# Nanobody mutations at the helix and strand surface of a DUF2867 protein

The surface covered by this nanobody combines a short helix near the target's N-terminus, the loops flanking it, and neighboring strands joined by a turn. The target is a DUF2867 domain-containing protein from Roseobacteraceae.

Target sequence: MVVVVSQDVPSGSLIDAYAGLAGFHTDCYSAVVAGQVSLTDFVTAFYTTPLFRAERLVLRLAARAPSTDAQARAVADGTAERFAVWKVEARHNDEMILAERSGRTKSWFMVVAQDVDTQLLFGSVVVPVRSKSGAMVLGPVFDSLLGAHVLYSRALLAASTRRLPRTRT

Starting nanobody: QVQLVESGGGVVQPGRSLRLSCAASGFTDHAYIMGWYRQAPGKQRELVAYIYVPADIIRYADSVKGRFTISRDNSKNTMYLQMNSLKPEDTAVYYCARRISYRESDIYWGQGTQVTVSS

Modelled complex:
């Protein structure tokens, strides 16, 4: 069974640009899967898991932001820039960041090829807001939901490993 | 095909200023990390400053905060490093770099420009 671990963001990654900025939240979760997995396959699997499809249903109904699996694939393979409430902020060969419509949250994905395995990395950025005192903070809603965020992030990564095509390499 | 061309190095006295330029051509990525590294004699190459585009996230090495400013000209695909209050320890070859992935093989480097700070 796949083990999901928490780790520091990789040096030189896109998400690393946000790490250490005052008030920003960044995190990084990883899992290792057998075979070679492309960024496109990882991101497609992530956004089409049953768990994430439940979130997509909420977005369709509550935010009027419907989406299809084909749209998720198009963003993952670089042929489209938008999917539901997400827009591609940056794409490199093996990593990408999607920004959520409000600008408050971002999702980051990376694949690292190993000899016979692939390391999959998923993380989030939460952009702070200025408090009444002037300090840059995440806010009470995000602070109170941090534990749920951790559990959900780990569950999404684990679910995506089970959805990947069973192609070796 | 892709090219980074640095300019603006020279010899200056302590306390003076220089502005380095780096012109990029042939790159098609809409998002990237671009910045300045330096290598003093006998030392390892170290990060000076970078900018992440399009979010305009800027980071500086602690040794240059408050003295150096990185910026770019949107219309010319050119990045600048304004170096104020120069010190002898700033003496180094300064390299422009553009990163299109976390891998070192995917970092593009300029040829370097010498900055010498001495009285």
């Amino acid at each position: 069974m796949v083990v999901v671990v928490s780790q520091d963001v990789p040096s030189g990654s896109l998400i690393d640009a946000y790490a250490g900025l005052a008030g920003f939240h960044t995190d990084c979760y990883s899992a290792v899967v057998a075979g070679q997995v492309s960024l496109t396959d990882f991101v497609t699997a992530f956004y089409t898991t049953p768990l994430f499809r439940a979130e997509r249903l909420v977005l369709r109904l509550a935010a009027r932001a419907p989406s299809t699996d084909a749209q998720a694939r198009a963003v993952a393979d670089g042929t489209a820039e938008r999917f539901a409430v997400w827009k591609v902020e940056a794409r490199h060969n093996d990593e990408m960041i999607l920004a959520e419509r409000s600008g408050r949250t971002k999702s980051w994905f990376m694949v690292v090829a190993q000899d016979v395995d692939t390391q999959l990395l998923f993380g989030s950025v939460v952009v702070p807001v200025r408090s009444k005192s002037g300090a840059m903070v995440l806010g009470p809603v995000f602070d109170s939901l941090l534990g749920a965020h951790v559990l959900y992030s780990r569950a999404l990564l684990a679910a995506s490993t089970r959805r990947l095509p069973r192609t070796r390499t | 095909q892709v090219q980074l061309v640095e300019s603006g190095g020279g010899v200056v006295q302590p306390g003076r200023s220089l502005r380095l330029s780096c012109a990029a051509s042939g790159f098609t990525d809409h998002a990237y990390i671009m910045g300045w590294y330096r290598q003093a004699p006998g030392k390892q190459r170290e990060l000076v400053a970078y900018i992440y585009v399009p979010a305009d996230i800027i980071r500086y090495a602690d040794s240059v905060k408050g003295r150096f400013t990185i910026s770019r000209d949107n219309s010319k695909n050119t990045m600048y490093l304004q170096m104020n209050s120069l010190k002898p320890e700033d003496t180094a070859v300064y390299y422009c770099a553009r990163r299109i992935s976390y891998r070192e093989s995917d970092i593009y480097w300029g040829q370097g420009t010498q900055v010498t700070v001495s009285s």

Every structure and effect described here comes from computational prediction, with nothing measured. Each design mutates the nanobody and is compared with the parent sequence, meaning the best one so far.

## Design 1: Ser101→Asn

Ser101 in CDR3 has no assignable contacts, because the starting nanobody cannot be placed reliably on the target. Asn underperforms in silico. Its placement is also uncertain, so contacts cannot explain the loss.

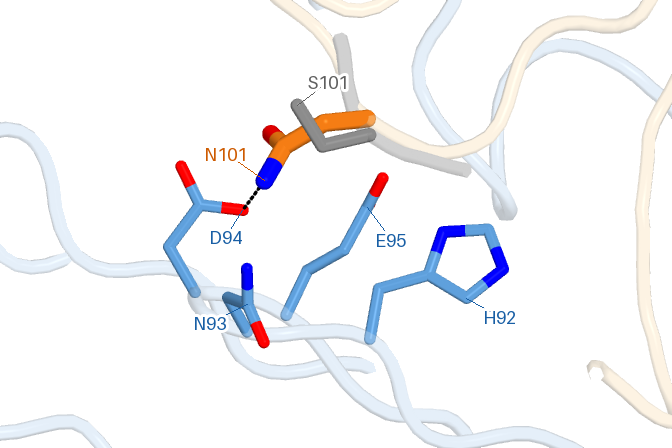
Ser101→Asn near target His92, Asn93 and Asp94, with the old side chain gray, the new one orange and target residues blue. The close-ups each come from a single predicted structure, whose polar contacts are dashed; some don't hold up in repeat predictions, and the text doesn't count them.

## Design 2: Ala31→Ser

Ala31 in CDR1 likewise has no defined partners. Ser brings a predicted gain and joins the parent sequence. The nanobody now docks clearly, with Ser31 against target Ala90 and hydrogen-bonded to the backbone of target Arg91. A small hydroxyl plausibly helps locate CDR1 along this strand.

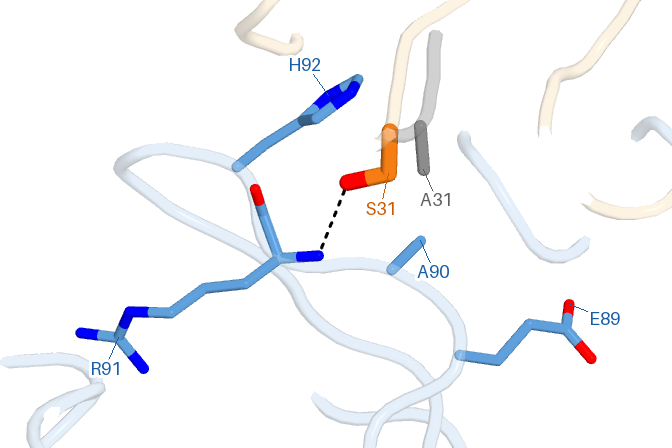
Ala31→Ser beside target Glu89, Ala90, Arg91 and His92.

## Design 3: Ile57→Pro

Ile57 in CDR2 rests against target Ala17, Tyr18 and Leu21. Proline is predicted to destabilize the complex severely, and no reliable docking remains. It probably covers this hydrophobic patch poorly while also constraining the backbone.

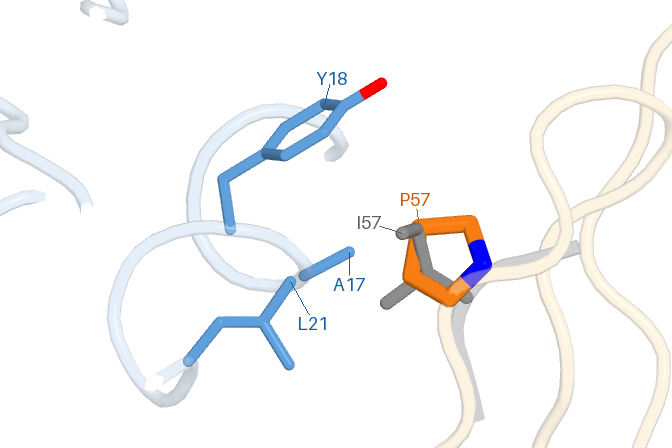
Ile57→Pro overlaid on the parent pose, with target Ala17, Tyr18 and Leu21.

## Design 4: Arg99→Asn

Arg99 in CDR3 only grazes target Gly12 and His92. The Asn variant is expected to be a much weaker binder and has no dependable orientation. Such light contacts do not explain so large a loss.

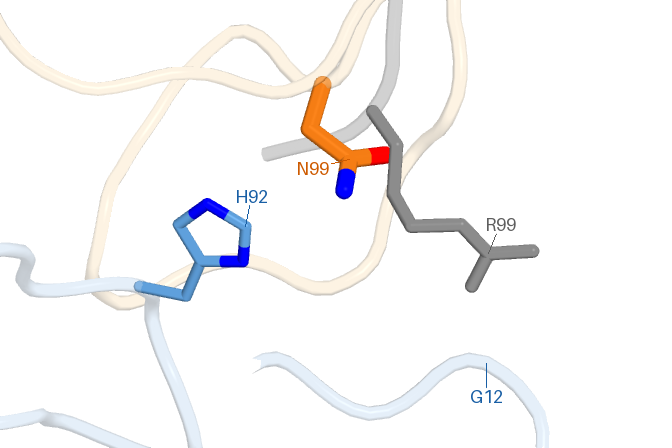
Arg99→Asn superimposed on the parent pose, near target Gly12 and His92.

## Design 5: Tyr102→His

Tyr102 in CDR3 lies against target Pro10, Gly12, Ser13 and Met110. It hydrogen-bonds to the backbone of target Ser11, while its own backbone bonds to target Asp94. His is predicted to impair binding.

The smaller ring still meets target Met110 and bonds to Asp94, but leaves the Pro10–Ser13 loop, and nanobody Ser101 loses its bond to target Asp94. Tyrosine's reach seems necessary to bridge both surfaces.

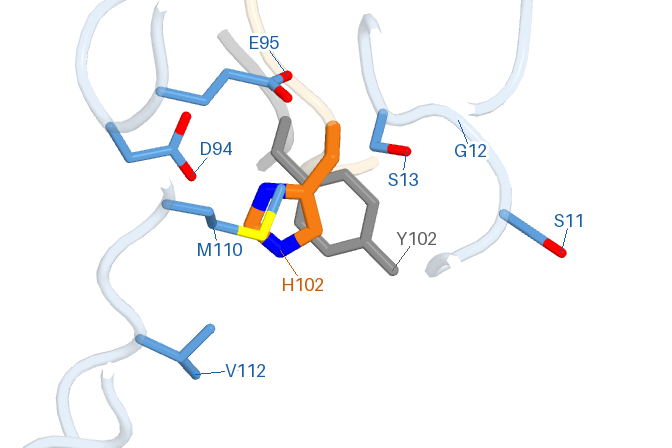
Tyr102→His among target Ser11, Gly12, Ser13, Asp94 and Met110.

## Design 6: Arg99→Ser

Here serine replaces the arginine that brushes target Gly12 and His92. The predicted loss is large, and docking becomes uncertain. Since both short polar replacements fare badly, arginine's length or charge may support the shape of CDR3.

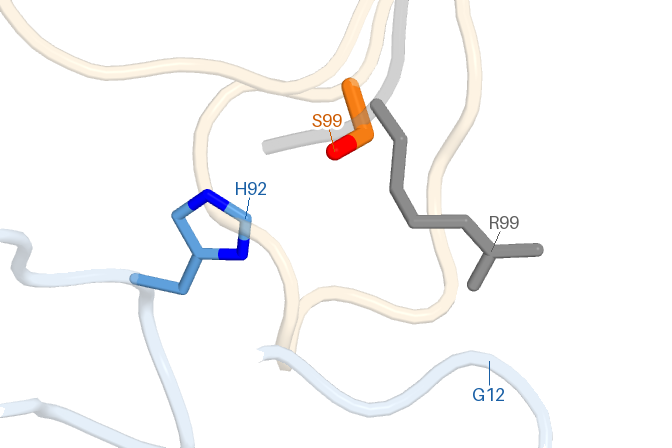
Arg99→Ser placed on the parent pose beside target Gly12 and His92.

## Design 7: Asp29→Ser

Asp29 in CDR1 makes no consistent contact with the target. Ser outperforms it in silico by a wide margin and is carried forward with Ser31.

Ser29 has no lasting target contact either, but the interface rearranges. Nanobody Tyr32 gains contact with target Ala90 and Arg91, and its backbone bonds to target His92. Meanwhile, nanobody Ser31 leaves target Ala90, and nanobody Ile100 and Ser101 lose their backbone bonds to target His92. The benefit looks indirect, perhaps because removing a charge lets CDR1 settle differently.

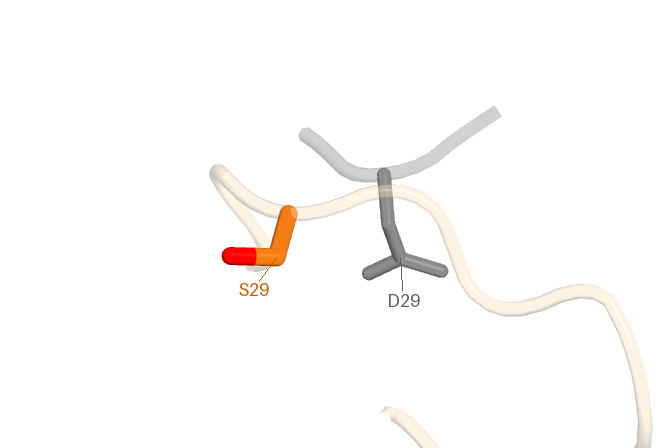
Asp29→Ser with the previous nanobody overlaid on the new pose and no target residue close enough to draw.

## Design 8: Arg103→Tyr

Arg103 in CDR3 makes only glancing contact with target Asp94. Tyr is predicted to impair binding greatly. The ring leans on target Asp94 and bonds to the backbone of target Ala113, but the nanobody shifts. Its Ala55 leaves target Tyr18, and its Ser101 loses the bond to target Asp94. The new contacts apparently cost more valuable ones.

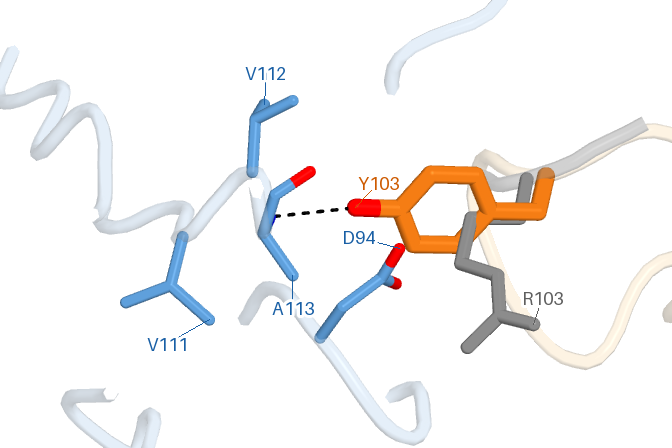
Arg103→Tyr near target Asp94, Val111, Val112 and Ala113.

## Design 9: Tyr32→Glu

Tyr32 in CDR1 lies along target Ala90, Arg91 and His92, with its backbone bonded to His92. Glu leaves predicted binding essentially unchanged, so the parent sequence keeps Tyr.

Glu32 contacts target Leu14, Ala90 and His92, preserves the backbone bond and adds a hydrogen bond to the backbone of target Arg91. Nanobody Pro54 also reaches target Ala90. These additions may offset the missing ring.

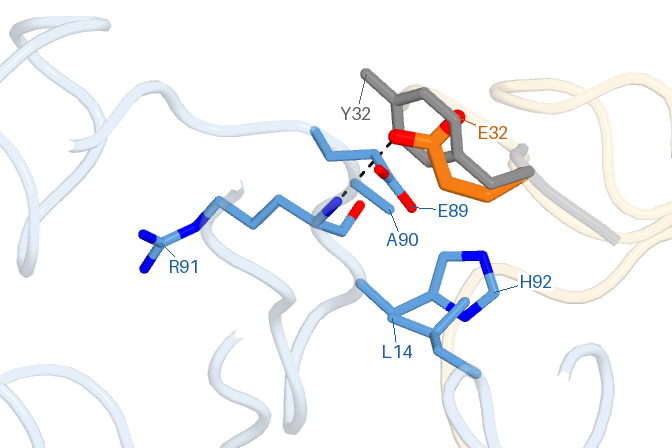
Tyr32→Glu beside target Leu14, Ala90, Arg91 and His92.

## Design 10: Tyr32→Ile

The same tyrosine, spanning target Ala90 to His92, now becomes isoleucine. This design underperforms badly in silico.

Ile32 touches target Ala90 and His92 without the backbone bond. In the shifted nanobody, Arg59 gains a bond to the backbone of target Ala17, but Ile33 leaves target Leu14 and His92, and Arg99 loses its backbone bond to that histidine. A branched, nonpolar side chain may sit awkwardly against the strand.

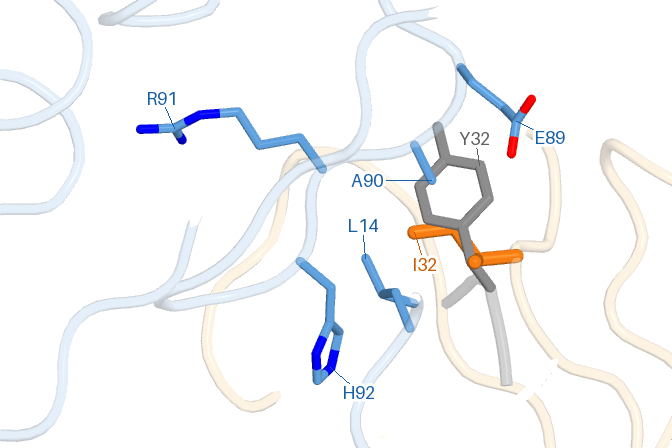
Tyr32→Ile with target Leu14 and Glu89 through His92.

## Design 11: Tyr50→Ala

Tyr50 in CDR2 sits against Ala17 on the target helix. Alanine gives a large predicted loss, leaving no trustworthy placement. A methyl group is probably too short to reach the helix.

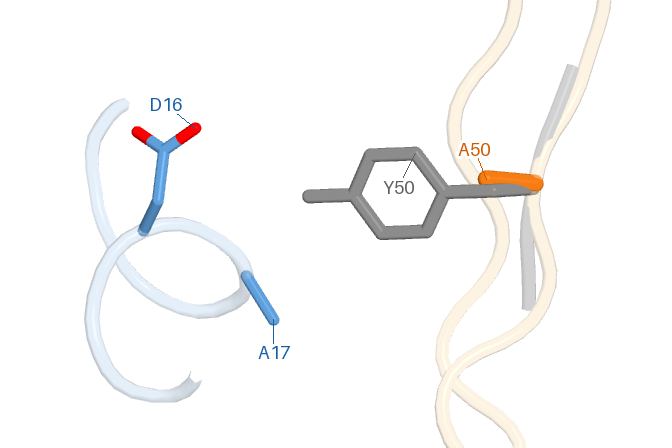
Tyr50→Ala overlaid on the parent pose, near target Asp16 and Ala17.

## Design 12: Arg99→His

In the current parent sequence, Arg99 contacts target Gly12 and bonds through its backbone to target His92. The mutation is predicted to destabilize the complex greatly, and docking is unresolved. Histidine has the same backbone groups, which again suggests a role for arginine's long, charged side chain.

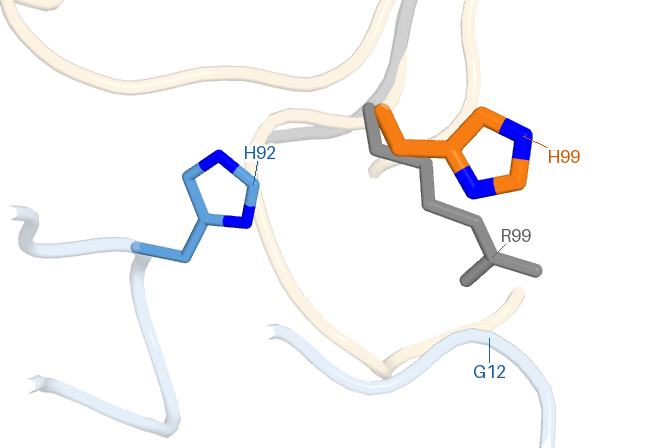
Arg99→His on the parent pose, with target Gly12 and His92.

## Design 13: Ser101→His

Ser101 now hydrogen-bonds to target Asp94. A much weaker binder is expected with His, which yields no convincing pose. Together with the Asn result, this suggests that the target's turn accommodates a small hydroxyl better than a larger polar group.

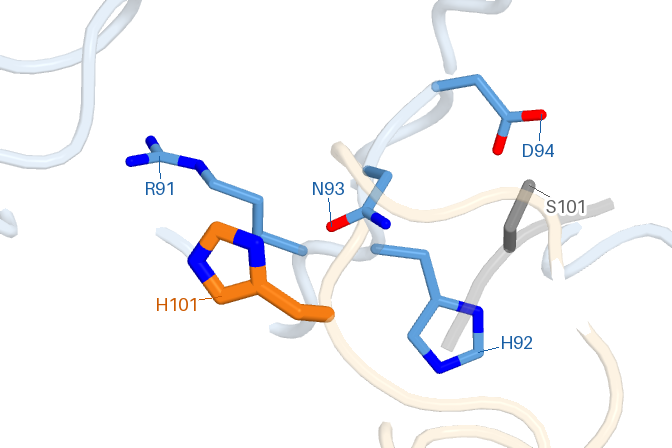
Ser101→His superimposed on the parent pose beside target Arg91 through Asp94.

## Design 14: Tyr50→Glu

Glutamate replaces the ring that covers target Ala17. The design underperforms in silico. It docks differently, with Glu50 just skimming target Leu21. As with alanine, losing the broad aromatic surface is a likely cause.

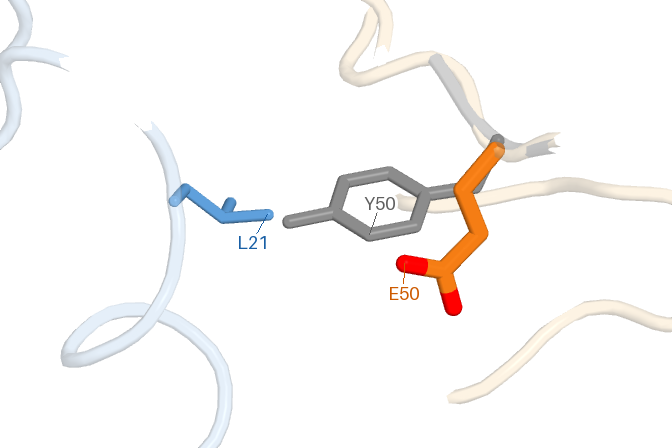
Tyr50→Glu near target Leu21, with the parent nanobody overlaid on the new pose.

## Design 15: Ser31→Tyr

Ser31 has only marginal contact with target His92 in this parent sequence. Tyr produces a large predicted loss. It finds no consistent partner, nanobody Tyr32 loses its contact and bond with target His92, and nanobody Tyr50 leaves target Ala17. Bulk here probably disturbs the seating of CDR1.

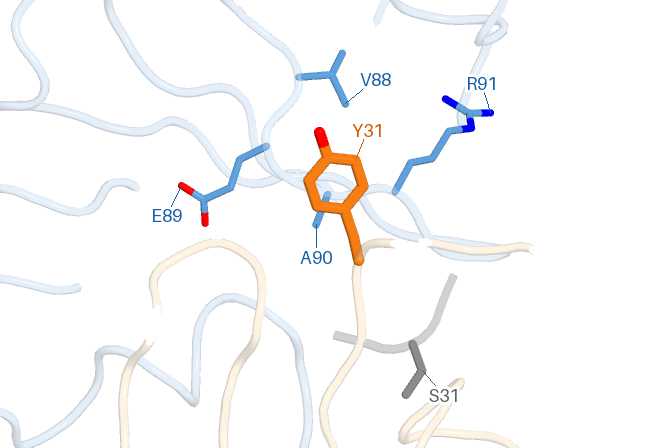
Ser31→Tyr near target Val88 through Arg91, with the parent nanobody overlaid on the new pose.

## Design 16: Ile57→Val

Valine trims one carbon from the side chain contacting target Ala17, Tyr18 and Leu21. This is predicted to impair binding severely, and the nanobody has no settled position. The patch may need isoleucine's full volume, though contacts alone hardly explain the size of the effect.

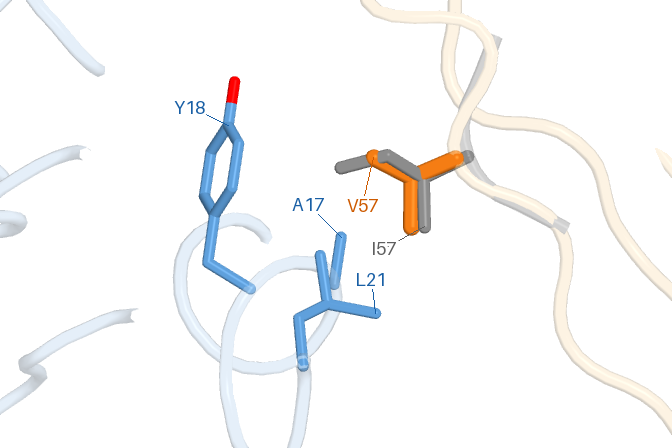
Ile57→Val beside target Ala17, Tyr18 and Leu21.

## Design 17: Tyr32→Leu

Leucine replaces the tyrosine lying along target Ala90, Arg91 and His92. The result is expected to be a far weaker binder.

Leu32 contacts target Leu14, Ala90 and His92 but lacks the backbone bond. The nanobody shifts, bonding Arg59 to the backbone of target Ala17 and bringing Arg99 against target His92. However, its Ile33 and Tyr52 both leave target Leu14, and Ile33 also leaves target His92. Tyr and Glu keep the backbone bond whereas Ile and Leu lose it, so that geometry may matter more than hydrophobicity.

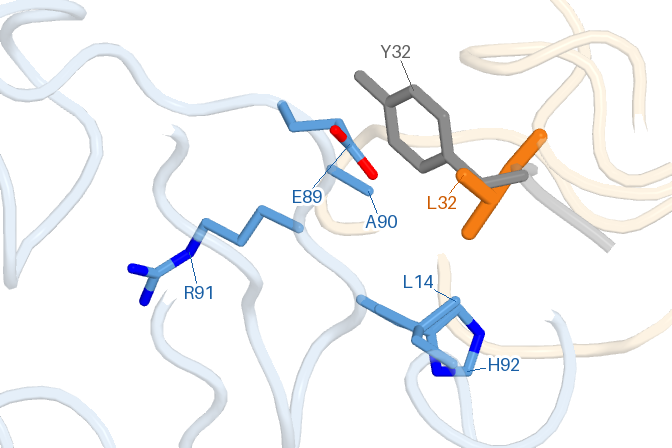
Tyr32→Leu among target Leu14, Ala90, Arg91 and His92.

## Design 18: Ile57→Pro

This mutation recurs with Ser29 present, while Ile57 still contacts target Ala17, Tyr18 and Leu21. Proline underperforms heavily in silico, again without reliable docking. The altered CDR1 apparently cannot compensate for disrupting this patch.

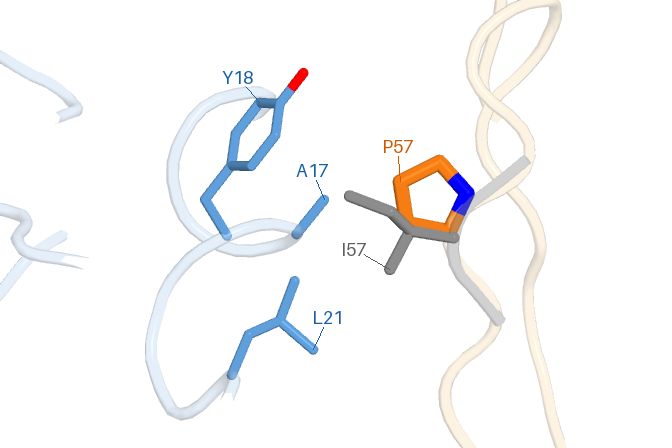
Ile57→Pro on the pose of the Ser29 parent, near target Ala17, Tyr18 and Leu21.

## What this target wants from a binder

The best sequence is design 7, Asp29→Ser/Ala31→Ser, which is expected to be a much stronger binder than the starting nanobody.

Final sequence: QVQLVESGGGVVQPGRSLRLSCAASGFTSHSYIMGWYRQAPGKQRELVAYIYVPADIIRYADSVKGRFTISRDNSKNTMYLQMNSLKPEDTAVYYCARRISYRESDIYWGQGTQVTVSS

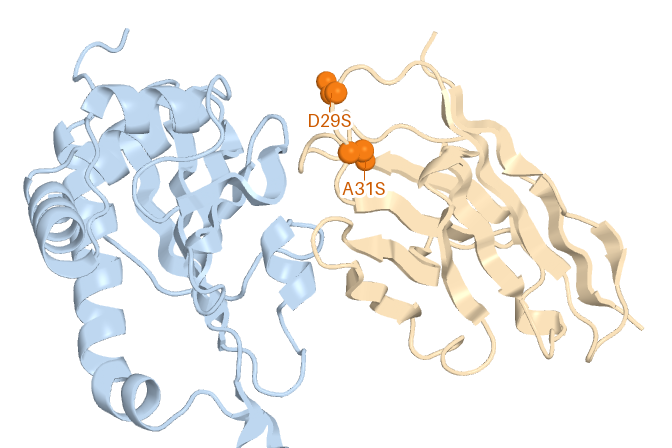
The final complex, with the target pale blue, the nanobody pale orange and the Asp29→Ser/Ala31→Ser side chains as orange spheres.

Around the target helix, the predictions favor substantial hydrophobic side chains: nanobody Tyr50 on target Ala17, and nanobody Ile57 on target Ala17, Tyr18 and Leu21. Nanobody Ile33 and Tyr52 bridge helix and strand, and Arg59 bonds to the target backbone at Asp16 and Ala19, although these three positions are not varied.

Along the strand and turn, the favored nanobody bonds to target His92 through the backbones of Tyr32 and Arg99. Position 32 tolerates Glu, while position 99 prefers Arg to every replacement tried. Small Ser101 suits target Asp94, and long, aromatic Tyr102 spans the target's Pro10–Ser13 loop and Met110. At the periphery, serine is favored at nanobody positions 29 and 31.

The predictions argue against bulk at nanobody positions 31 and 101, branched aliphatic residues at 32, and smaller side chains at 50, 57, 99 and 102. They also disfavor Tyr103, whose added contacts come with a displaced interface.